The target was an EfeO-type cupredoxin-like domain-containing protein from an Actinomycetota bacterium, and the sequence used may be just one domain of it. The site combined the target's N-terminal segment, nearby strands and loops, and its C-terminal tail. The binder was a nanobody (VHH) of 118 residues.

Target sequence: MSKLMGITIYMDINITDKGFQPNNIVIEPSEHVIWHNNDNRPHTVSASDGHSFDSAEIAPGTSFELDLRQKGIYGYYDRLNPELQGELSIENIPATD

Starting nanobody: QVQLVESGGGLVQAGGSLRLSCAASGSTFILFYMGWYRQAPGKQRDFLAVIGVRGGKSYADSVKGRFTISRDNAKNTAYLQMNSLKVEDTAVYYCAAAEGPDLDDLYWGQGTQVTVSS

Predicted structure:
């Protein structure tokens, strides 16, 4: 029985003028991703498949949180700055021997 | 099984800082979620922070912005950096390890006392 129901673990990604930092991450299905816009321009986080997730405009100093539990590999990009790209992989941690 | 040993506790003035260490042995450290909890006299053991195998983190609201969890996989050690300490942070601090992200079936250290004086 979990004593910690309701605890959410976040992988943090910073958005800067150089893009997503880090731009390639792996998480478990139970973990969330949070993008922090640390740039002075607005940005988005938009799945390249056109469907899985698409943030609203993320204003400077604000954040976007994603709860996506379906395993897979998801490319994404910034619709406002399309050269800025990243990848999110959702998979289990390998079992201990 | 994993064994956990905390260190770095002690007496500190309010506003001060301490860094706690949790050394792990006896199992594969890099596959564990590592956490910190504390228990003040007469209170329940409270969650403070957790760091996942890939560096994802979570903090209790009461310590967010003041405490930072980290890990050094080469040293099989998790850390809790505690800044801006308050008298209400006085407690026994426990390191914990879990094999999964649900933080079930925790393995515990023996605890280290932190006392914050005004």
């Amino acid at each position: 029985m979990s004593k910690l129901m309701g605890i959410t673990i976040y992988m943090d990604i910073n958005i800067t003028d150089k893009g997503f930092q880090p731009n390639n991450i792996v998480i478990e299905p139970s973990e969330h991703v949070i993008w922090h816009n640390n740039d002075n321009r607005p940005h988005t986080v938009s799945a390249s498949d056109g469907h899985s997730f698409d943030s609203a405009e993320i204003a400077p100093g604000t954040s976007f949180e994603l709860d996506l539990r379906q395993k897979g590999i998801y490319g994404y990009y910034d619709r406002l700055n399309p050269e800025l790209q990243g990848e999110l992989s959702i998979e289990n941690i390998p079992a201990t021997d | 099984q994993v064994q956990l040993v905390e260190s770095g506790g002690g007496l500190v003035q309010a506003g001060g800082s301490l860094r706690l260490s949790c050394a792990a042995s006896g199992s594969t450290f890099i596959l564990f979620y590592m956490g910190w909890y504390r228990q003040a006299p007469g209170k329940q053991r409270d969650f403070l922070a957790v760091i996942g195998v890939r560096g994802g983190k979570s903090y209790a609201d009461s310590v967010k912005g003041r405490f930072t969890i980290s890990r050094d996989n080469a040293k099989n050690t998790a850390y809790l950096q505690m800044n801006s300490l308050k008298v209400e942070d006085t407690a026994v601090y426990y390191c914990a390890a879990a094999e999964g992200p649900d933080l079930d079936d925790l393995y515990w250290g023996q605890g280290t006392q932190v006392t914050v004086s005004s």

Residues are numbered sequentially along each chain, not by an antibody scheme. All structures and outcomes here are predictions, with no experimental measurements behind them. Each candidate was made from the best design so far, the incumbent, and compared with it.

## Candidate 1: G56→K

With G56→K in CDR2, the nanobody was predicted to bind far worse. The glycine had only grazed target I9, Y10 and M11, and the lysine variant could not be placed reliably. There was probably little room for a long side chain, and the starting design stayed the incumbent.

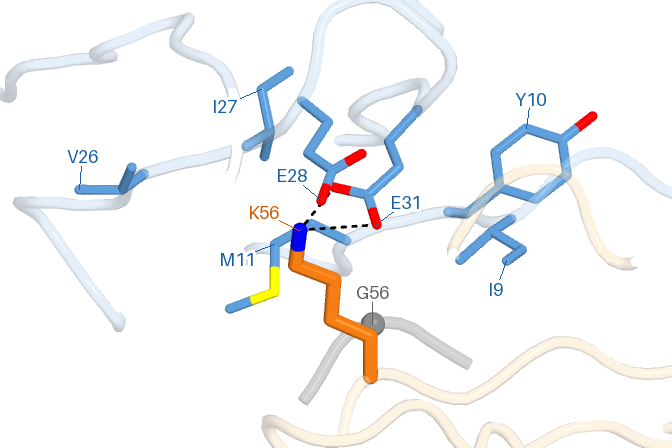
G56→K near target I9, Y10, M11 and E31, with the old side chain in gray, the new one in orange and target residues in blue. In every panel, a dashed line is a polar contact in that particular model; the discussion ignores those that don't recur across predictions.

## Candidate 2: G56→W

G56→W sent computed binding sharply down and was discarded. The glycine's light contact with target I9 to M11 gave way to an uncertain binding arrangement. Since charged and aromatic replacements fared alike, bulk or the loss of glycine's backbone freedom seemed a likelier cause than charge.

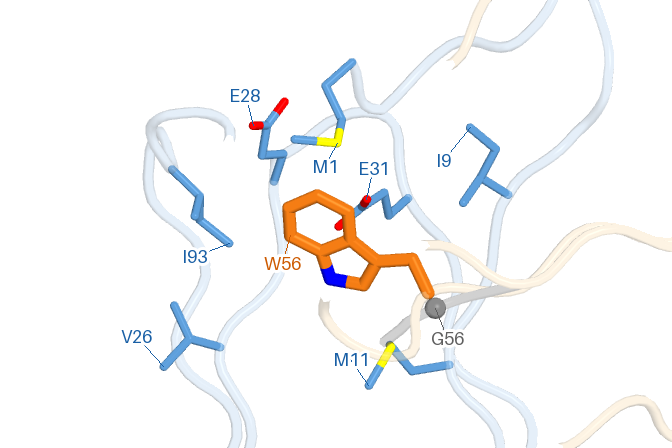
G56→W with target I9, M11, V26 and E31.

## Candidate 3: L103→Q

The CDR3 mutation L103→Q was predicted to stabilize the complex and was kept. The leucine had rested against target L4, whereas the glutamine had no lasting partner. Elsewhere, binder V50 picked up L4, and binder R54 gained a hydrogen bond to the backbone of target N92, so the benefit may have been indirect.

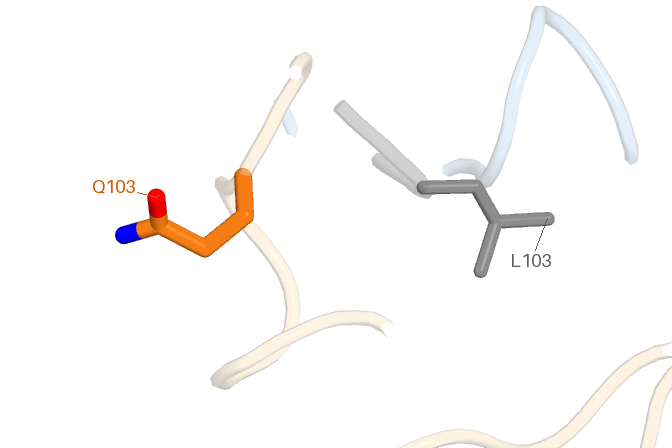
L103→Q with the old binder laid onto the new pose and no target residue near enough to draw.

## Candidate 4: R54→V

R54→V in CDR2 had a strongly negative predicted effect, so the arginine stayed. It had lain against target V26, formed a salt bridge with E91 and hydrogen-bonded to the N92 backbone. The valine variant gave no dependable complex, plausibly because a short nonpolar side chain could offer neither the reach nor the polar bonds.

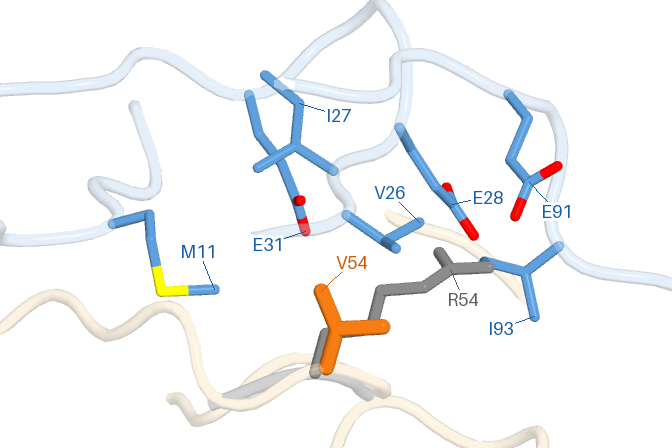
R54→V with target V26, E91 and I93.

## Candidate 5: F32→N

F32→N in CDR1 was superior by the score and entered the incumbent. The phenylalanine had made no persistent contact, while the asparagine settled against target I93. A smaller residue may have let the loop fit more closely to the target's tail.

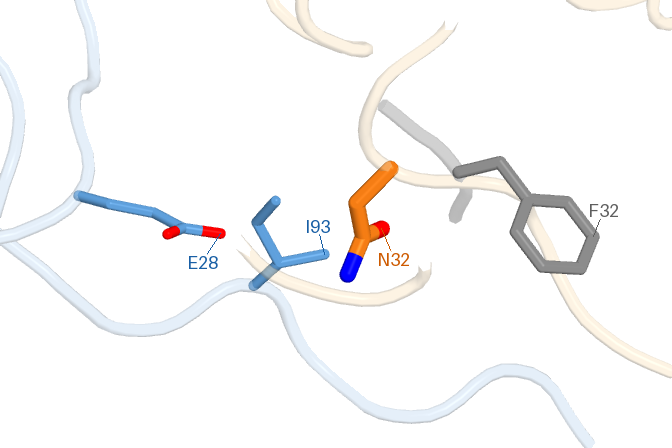
F32→N beside target E28 and I93.

## Candidate 6: Y33→V, K57→H, D104→N

Together, Y33→V, K57→H and D104→N, one in each CDR, lowered computed binding and were dropped. Binder V33 touched target L4 and I9 but lacked the tyrosine's hydrogen bonds to E28 and E31. Binder H57 kept the backbone pairing with target Y10 and added a hydrogen bond to D12, while N104 lost a faint contact with target M1 and S2. The lost bonds at position 33 may have outweighed the gains, though no mutation was tested alone.

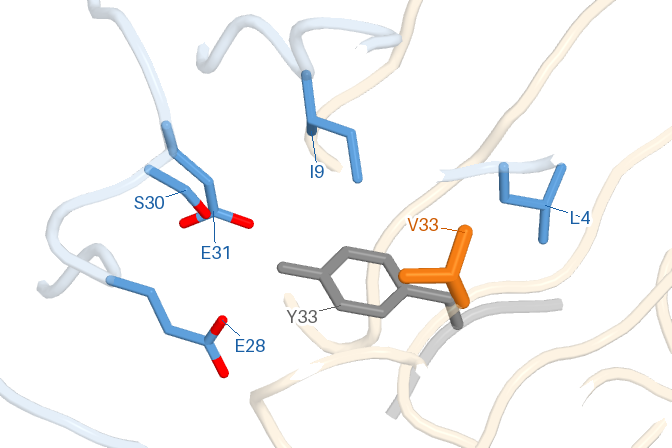
Y33→V among target L4, I9, E28 and E31.

## Candidate 7: N32→I, R54→L

The pair N32→I and R54→L was predicted to destabilize the complex greatly, and neither was retained. In the incumbent, both residues touched target I93, and R54 also engaged target V26 and E91. No trustworthy pose emerged for the variant. This echoed the earlier aliphatic replacement at position 54, although I32 could have contributed.

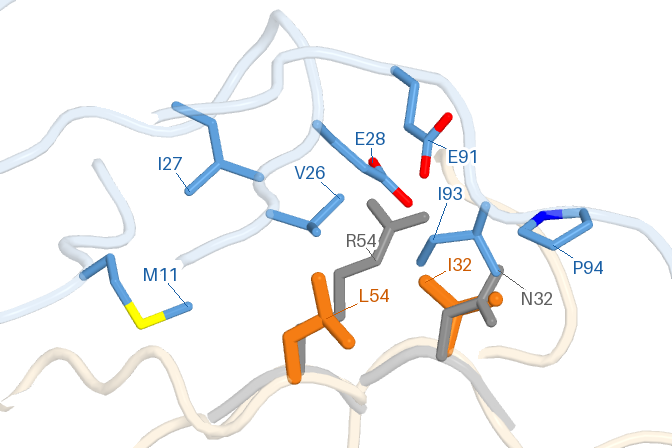
R54→L and N32→I laid onto the earlier design's pose, with target V26, E91 and I93.

## Candidate 8: G56→W

G56→W, now on a background carrying Q103 and N32, was far inferior by the score and was set aside. The glycine still skimmed target I9, Y10 and M11, and tryptophan again left the docking unresolved. The intervening mutations had apparently made no room for it.

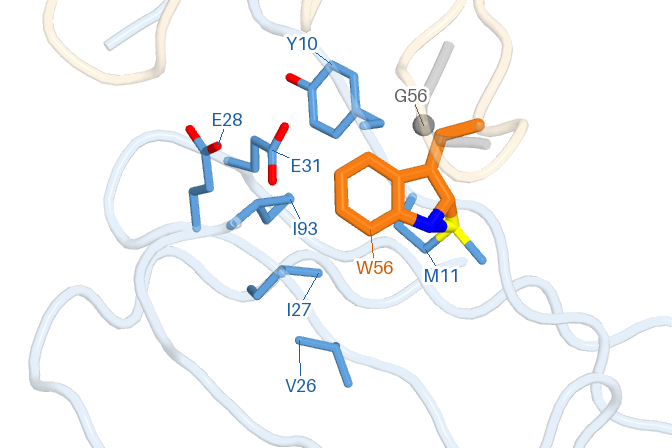
G56→W with target Y10, M11, V26 and E31.

## Candidate 9: V53→Y, R54→Y

With V53→Y and R54→Y in CDR2, computed binding went up, and both were carried forward. Where the valine had only brushed target I93, Y53 lay against I93 and P94. Y54 gave up the salt bridge to target E91 but covered V26, I27, N92 and I93 and hydrogen-bonded to the N92 backbone. Binder I30 also gained contact with I93 and P94. Broad rings seemed to suit this largely nonpolar patch, though the credit could not be divided between them.

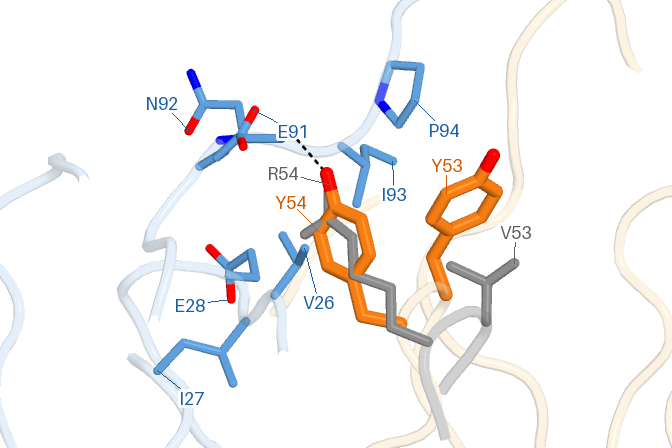
V53→Y and R54→Y with target V26, I27, N92, I93 and P94.

## Candidate 10: Y33→N

The Y33→N variant was predicted to bind much worse and did not replace the incumbent. By then the CDR1 tyrosine touched target L4 and I9 while hydrogen-bonding to E28, S30 and E31. With asparagine, no clear binding mode was found. Polarity without length was probably insufficient here.

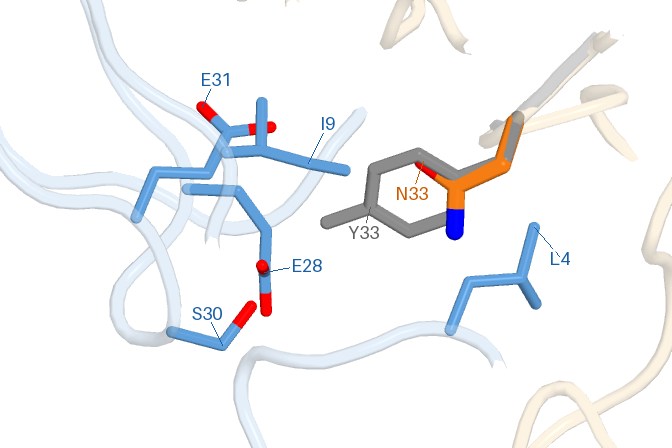
Y33→N laid onto the earlier design's pose, with target L4, I9, E28, S30 and E31.

## Candidate 11: Y33→R

The predicted effect of Y33→R was positive, making it the new incumbent. Arginine preserved the contacts with target L4, I9 and S30, added packing against M5, and exchanged the hydrogen bonds to E28 and E31 for bonds to the backbone of L4 and I7. Binder N32, Y37 and V50 also gained contacts along this N-terminal segment. Arginine's long stem can lie along nonpolar groups while its tip donates hydrogen bonds to backbone carbonyls, which likely explained the fit.

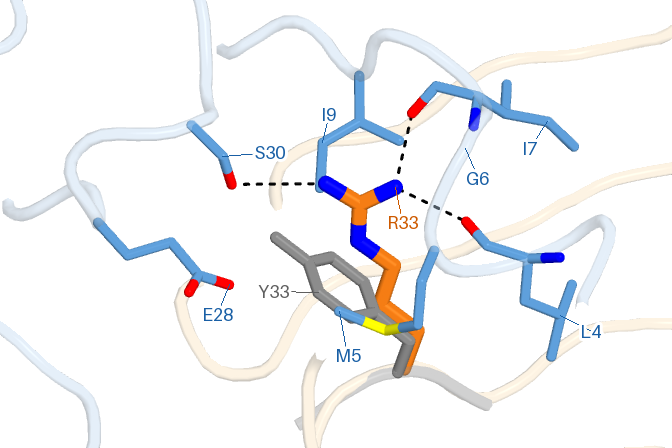
Y33→R with target L4, M5, I7, I9 and S30.

## Candidate 12: R33→M

R33→M was predicted to destabilize the complex and was not adopted. Methionine still reached target L4 and I9, but the M5 contact and the hydrogen bonds to L4, I7 and S30 disappeared. Because methionine resembles arginine's stem, the comparison suggested that the polar tip mattered.

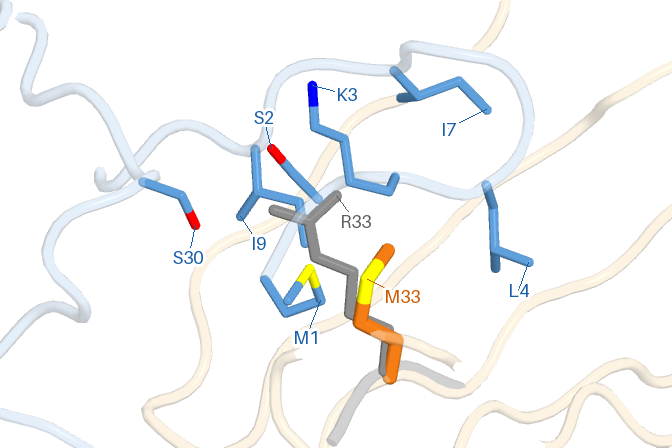
R33→M with target L4, I7, I9 and S30.

## Candidate 13: A97→K

Computed binding fell steeply with A97→K in CDR3, and the alanine remained. Both residues made only glancing contact with target L4, so the local contacts did not explain the drop. Farther away, binder Q103 gained target M5, but binder N32 lost it and I30 lost target P94 and T96, hinting that CDR1 had been displaced.

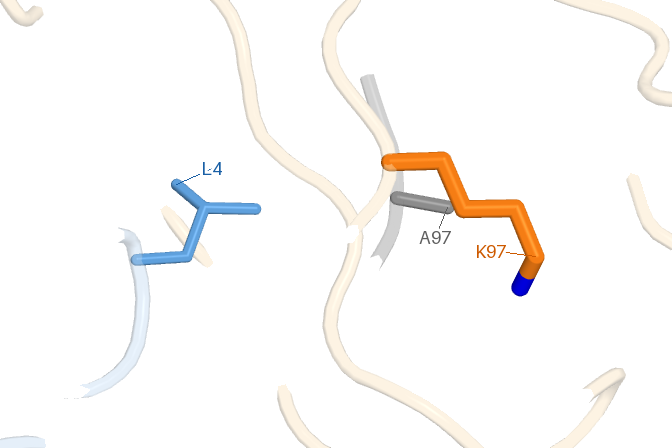
A97→K beside target L4.

## Candidate 14: R33→L, Y53→E, G100→A

The combination of R33→L, Y53→E and G100→A was far inferior by the score and was abandoned. Its position on the target was uncertain. Leucine could not reproduce arginine's hydrogen bonds to target L4, I7 and S30, and glutamate put a charge where a ring had met target I93 and P94. Either could have hurt, as could the added methyl group in CDR3, where G100 had lightly touched target M5.

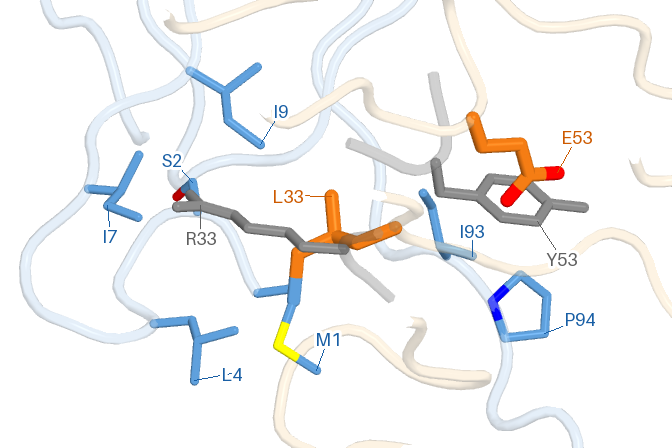
R33→L and Y53→E with target L4, I7, I9, I93 and P94.

## Candidate 15: S58→L, E99→L, D104→N

S58→L, E99→L and D104→N together had a large negative predicted effect, leaving the incumbent unchanged. The variant yielded no convincing complex. Of the original residues, only S58 in CDR2 had held the target consistently, hydrogen-bonding to the T8 backbone and touching I9. That made S58→L the natural suspect, but the CDR3 mutations also removed negative charges and could not be excluded.

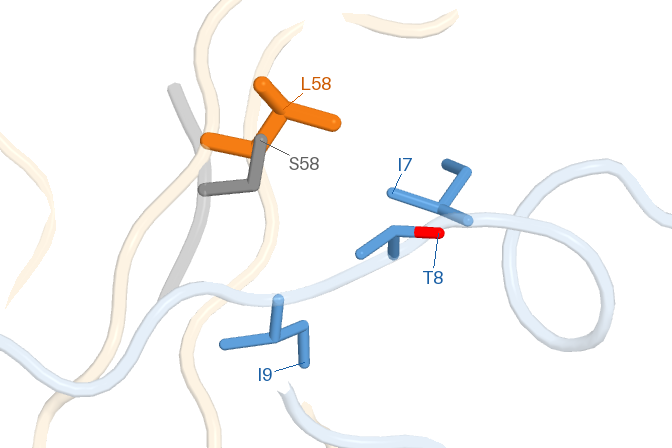
S58→L next to target I7, T8 and I9.

## Candidate 16: I30→V, N32→V, L106→N

The candidate with I30→V, N32→V and L106→N was predicted to bind better and became the incumbent. In CDR1, I30 had touched target P94 and T96, whereas V30 lay along I93, A95, T96 and D97 and paired backbone to backbone with A95. Binder V32 kept the contacts with target M5 and I93. In CDR3, N106 lost leucine's contact with target S2 but stayed against L4 and hydrogen-bonded to its backbone.

New hydrogen bonds also joined binder Y53 to target D97 and the binder G56 backbone to target E31. A closer fit at both ends of the target chain was a plausible cause, with no single mutation isolated.

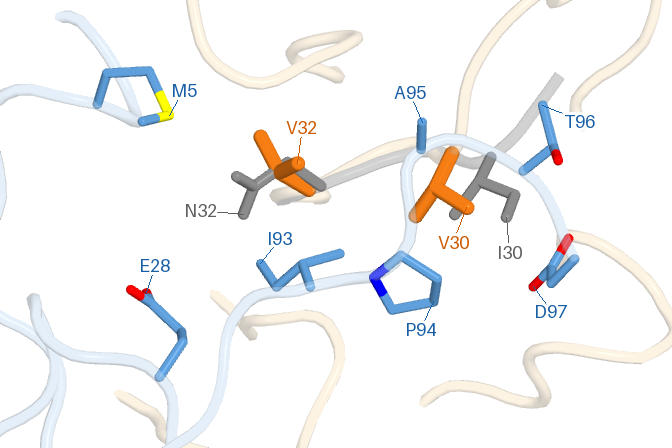
I30→V and N32→V with target M5 and I93 through D97.

## Candidate 17: V30→I, Y54→I

V30→I with Y54→I was predicted to destabilize the complex severely, and both were discarded. Binder I30 retained the backbone bond to target A95 and contact with T96 but no longer covered I93 or D97. Binder I54 still met target I27, E28 and I93 but lost V26 and the N92 hydrogen bond. The hold on the tail appeared to loosen at both positions.

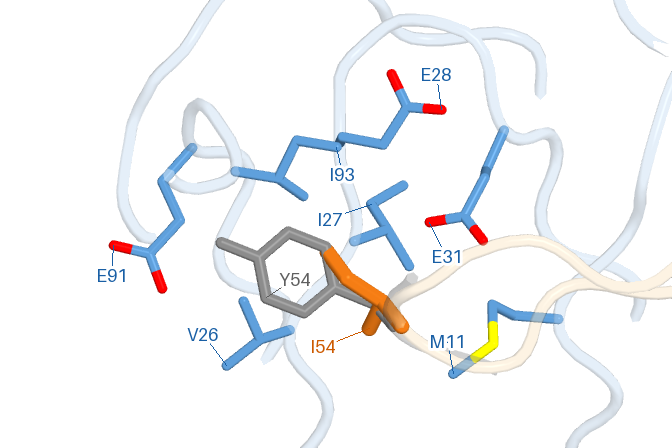
Y54→I with target V26, I27, E28 and I93.

## Candidate 18: G56→F

G56→F drove computed binding far down, and the incumbent stood. The glycine's backbone had been hydrogen-bonded to target E31, and with phenylalanine the nanobody found no well-defined placement. As with lysine and tryptophan, crowding or backbone strain was the likely reason.

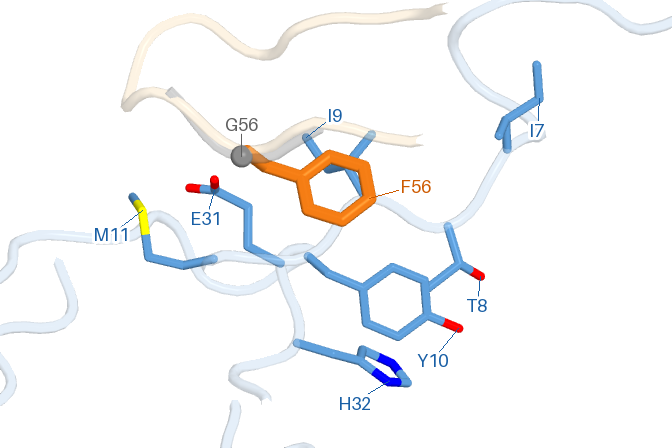
G56→F laid onto the earlier design's pose, with target I9, Y10, M11 and E31.

## The resulting design

Candidate 16 was the best overall and was predicted to bind far better than the start, with a confidently modelled interface. It carried I30→V, F32→V, Y33→R, V53→Y, R54→Y, L103→Q and L106→N.

Final nanobody: QVQLVESGGGLVQAGGSLRLSCAASGSTFVLVRMGWYRQAPGKQRDFLAVIGYYGGKSYADSVKGRFTISRDNAKNTAYLQMNSLKVEDTAVYYCAAAEGPDQDDNYWGQGTQVTVSS

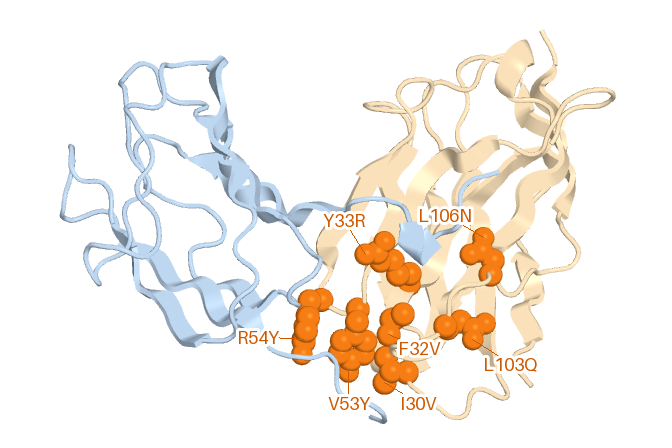
The whole final complex, with the target in pale blue, the binder in pale orange and side chains that differ from the start as orange spheres.

## What the predictions favored

The predictions favored a binder that held both ends of the target chain. At the N-terminal segment, binder position 33 did best with arginine, which combined packing against target L4, M5 and I9 with hydrogen bonds to the target backbone. Binder Y37, F47 and V50 supplied a nonpolar surface around it, N106 bonded to target L4, and D104 and D105 formed salt bridges with target K3.

At the C-terminal tail and the neighboring V26 to E28 stretch, the favored set was compact valines at binder positions 30 and 32 and tyrosines at 53 and 54, although these arrived in groups. Position 54 appeared to need a large side chain able to hydrogen-bond, while its salt bridge was dispensable. Alongside, binder G56, K57 and S58 lay close to target E31 and T8 to Y10, bonding through the backbone of one or both partners.

The changes to avoid were large side chains at binder position 56, lysine at 97, aliphatic residues at 54, and short or purely nonpolar residues at 33. Glutamate at 53 and leucine at 58 were also suspect, but were seen only in combination with other mutations.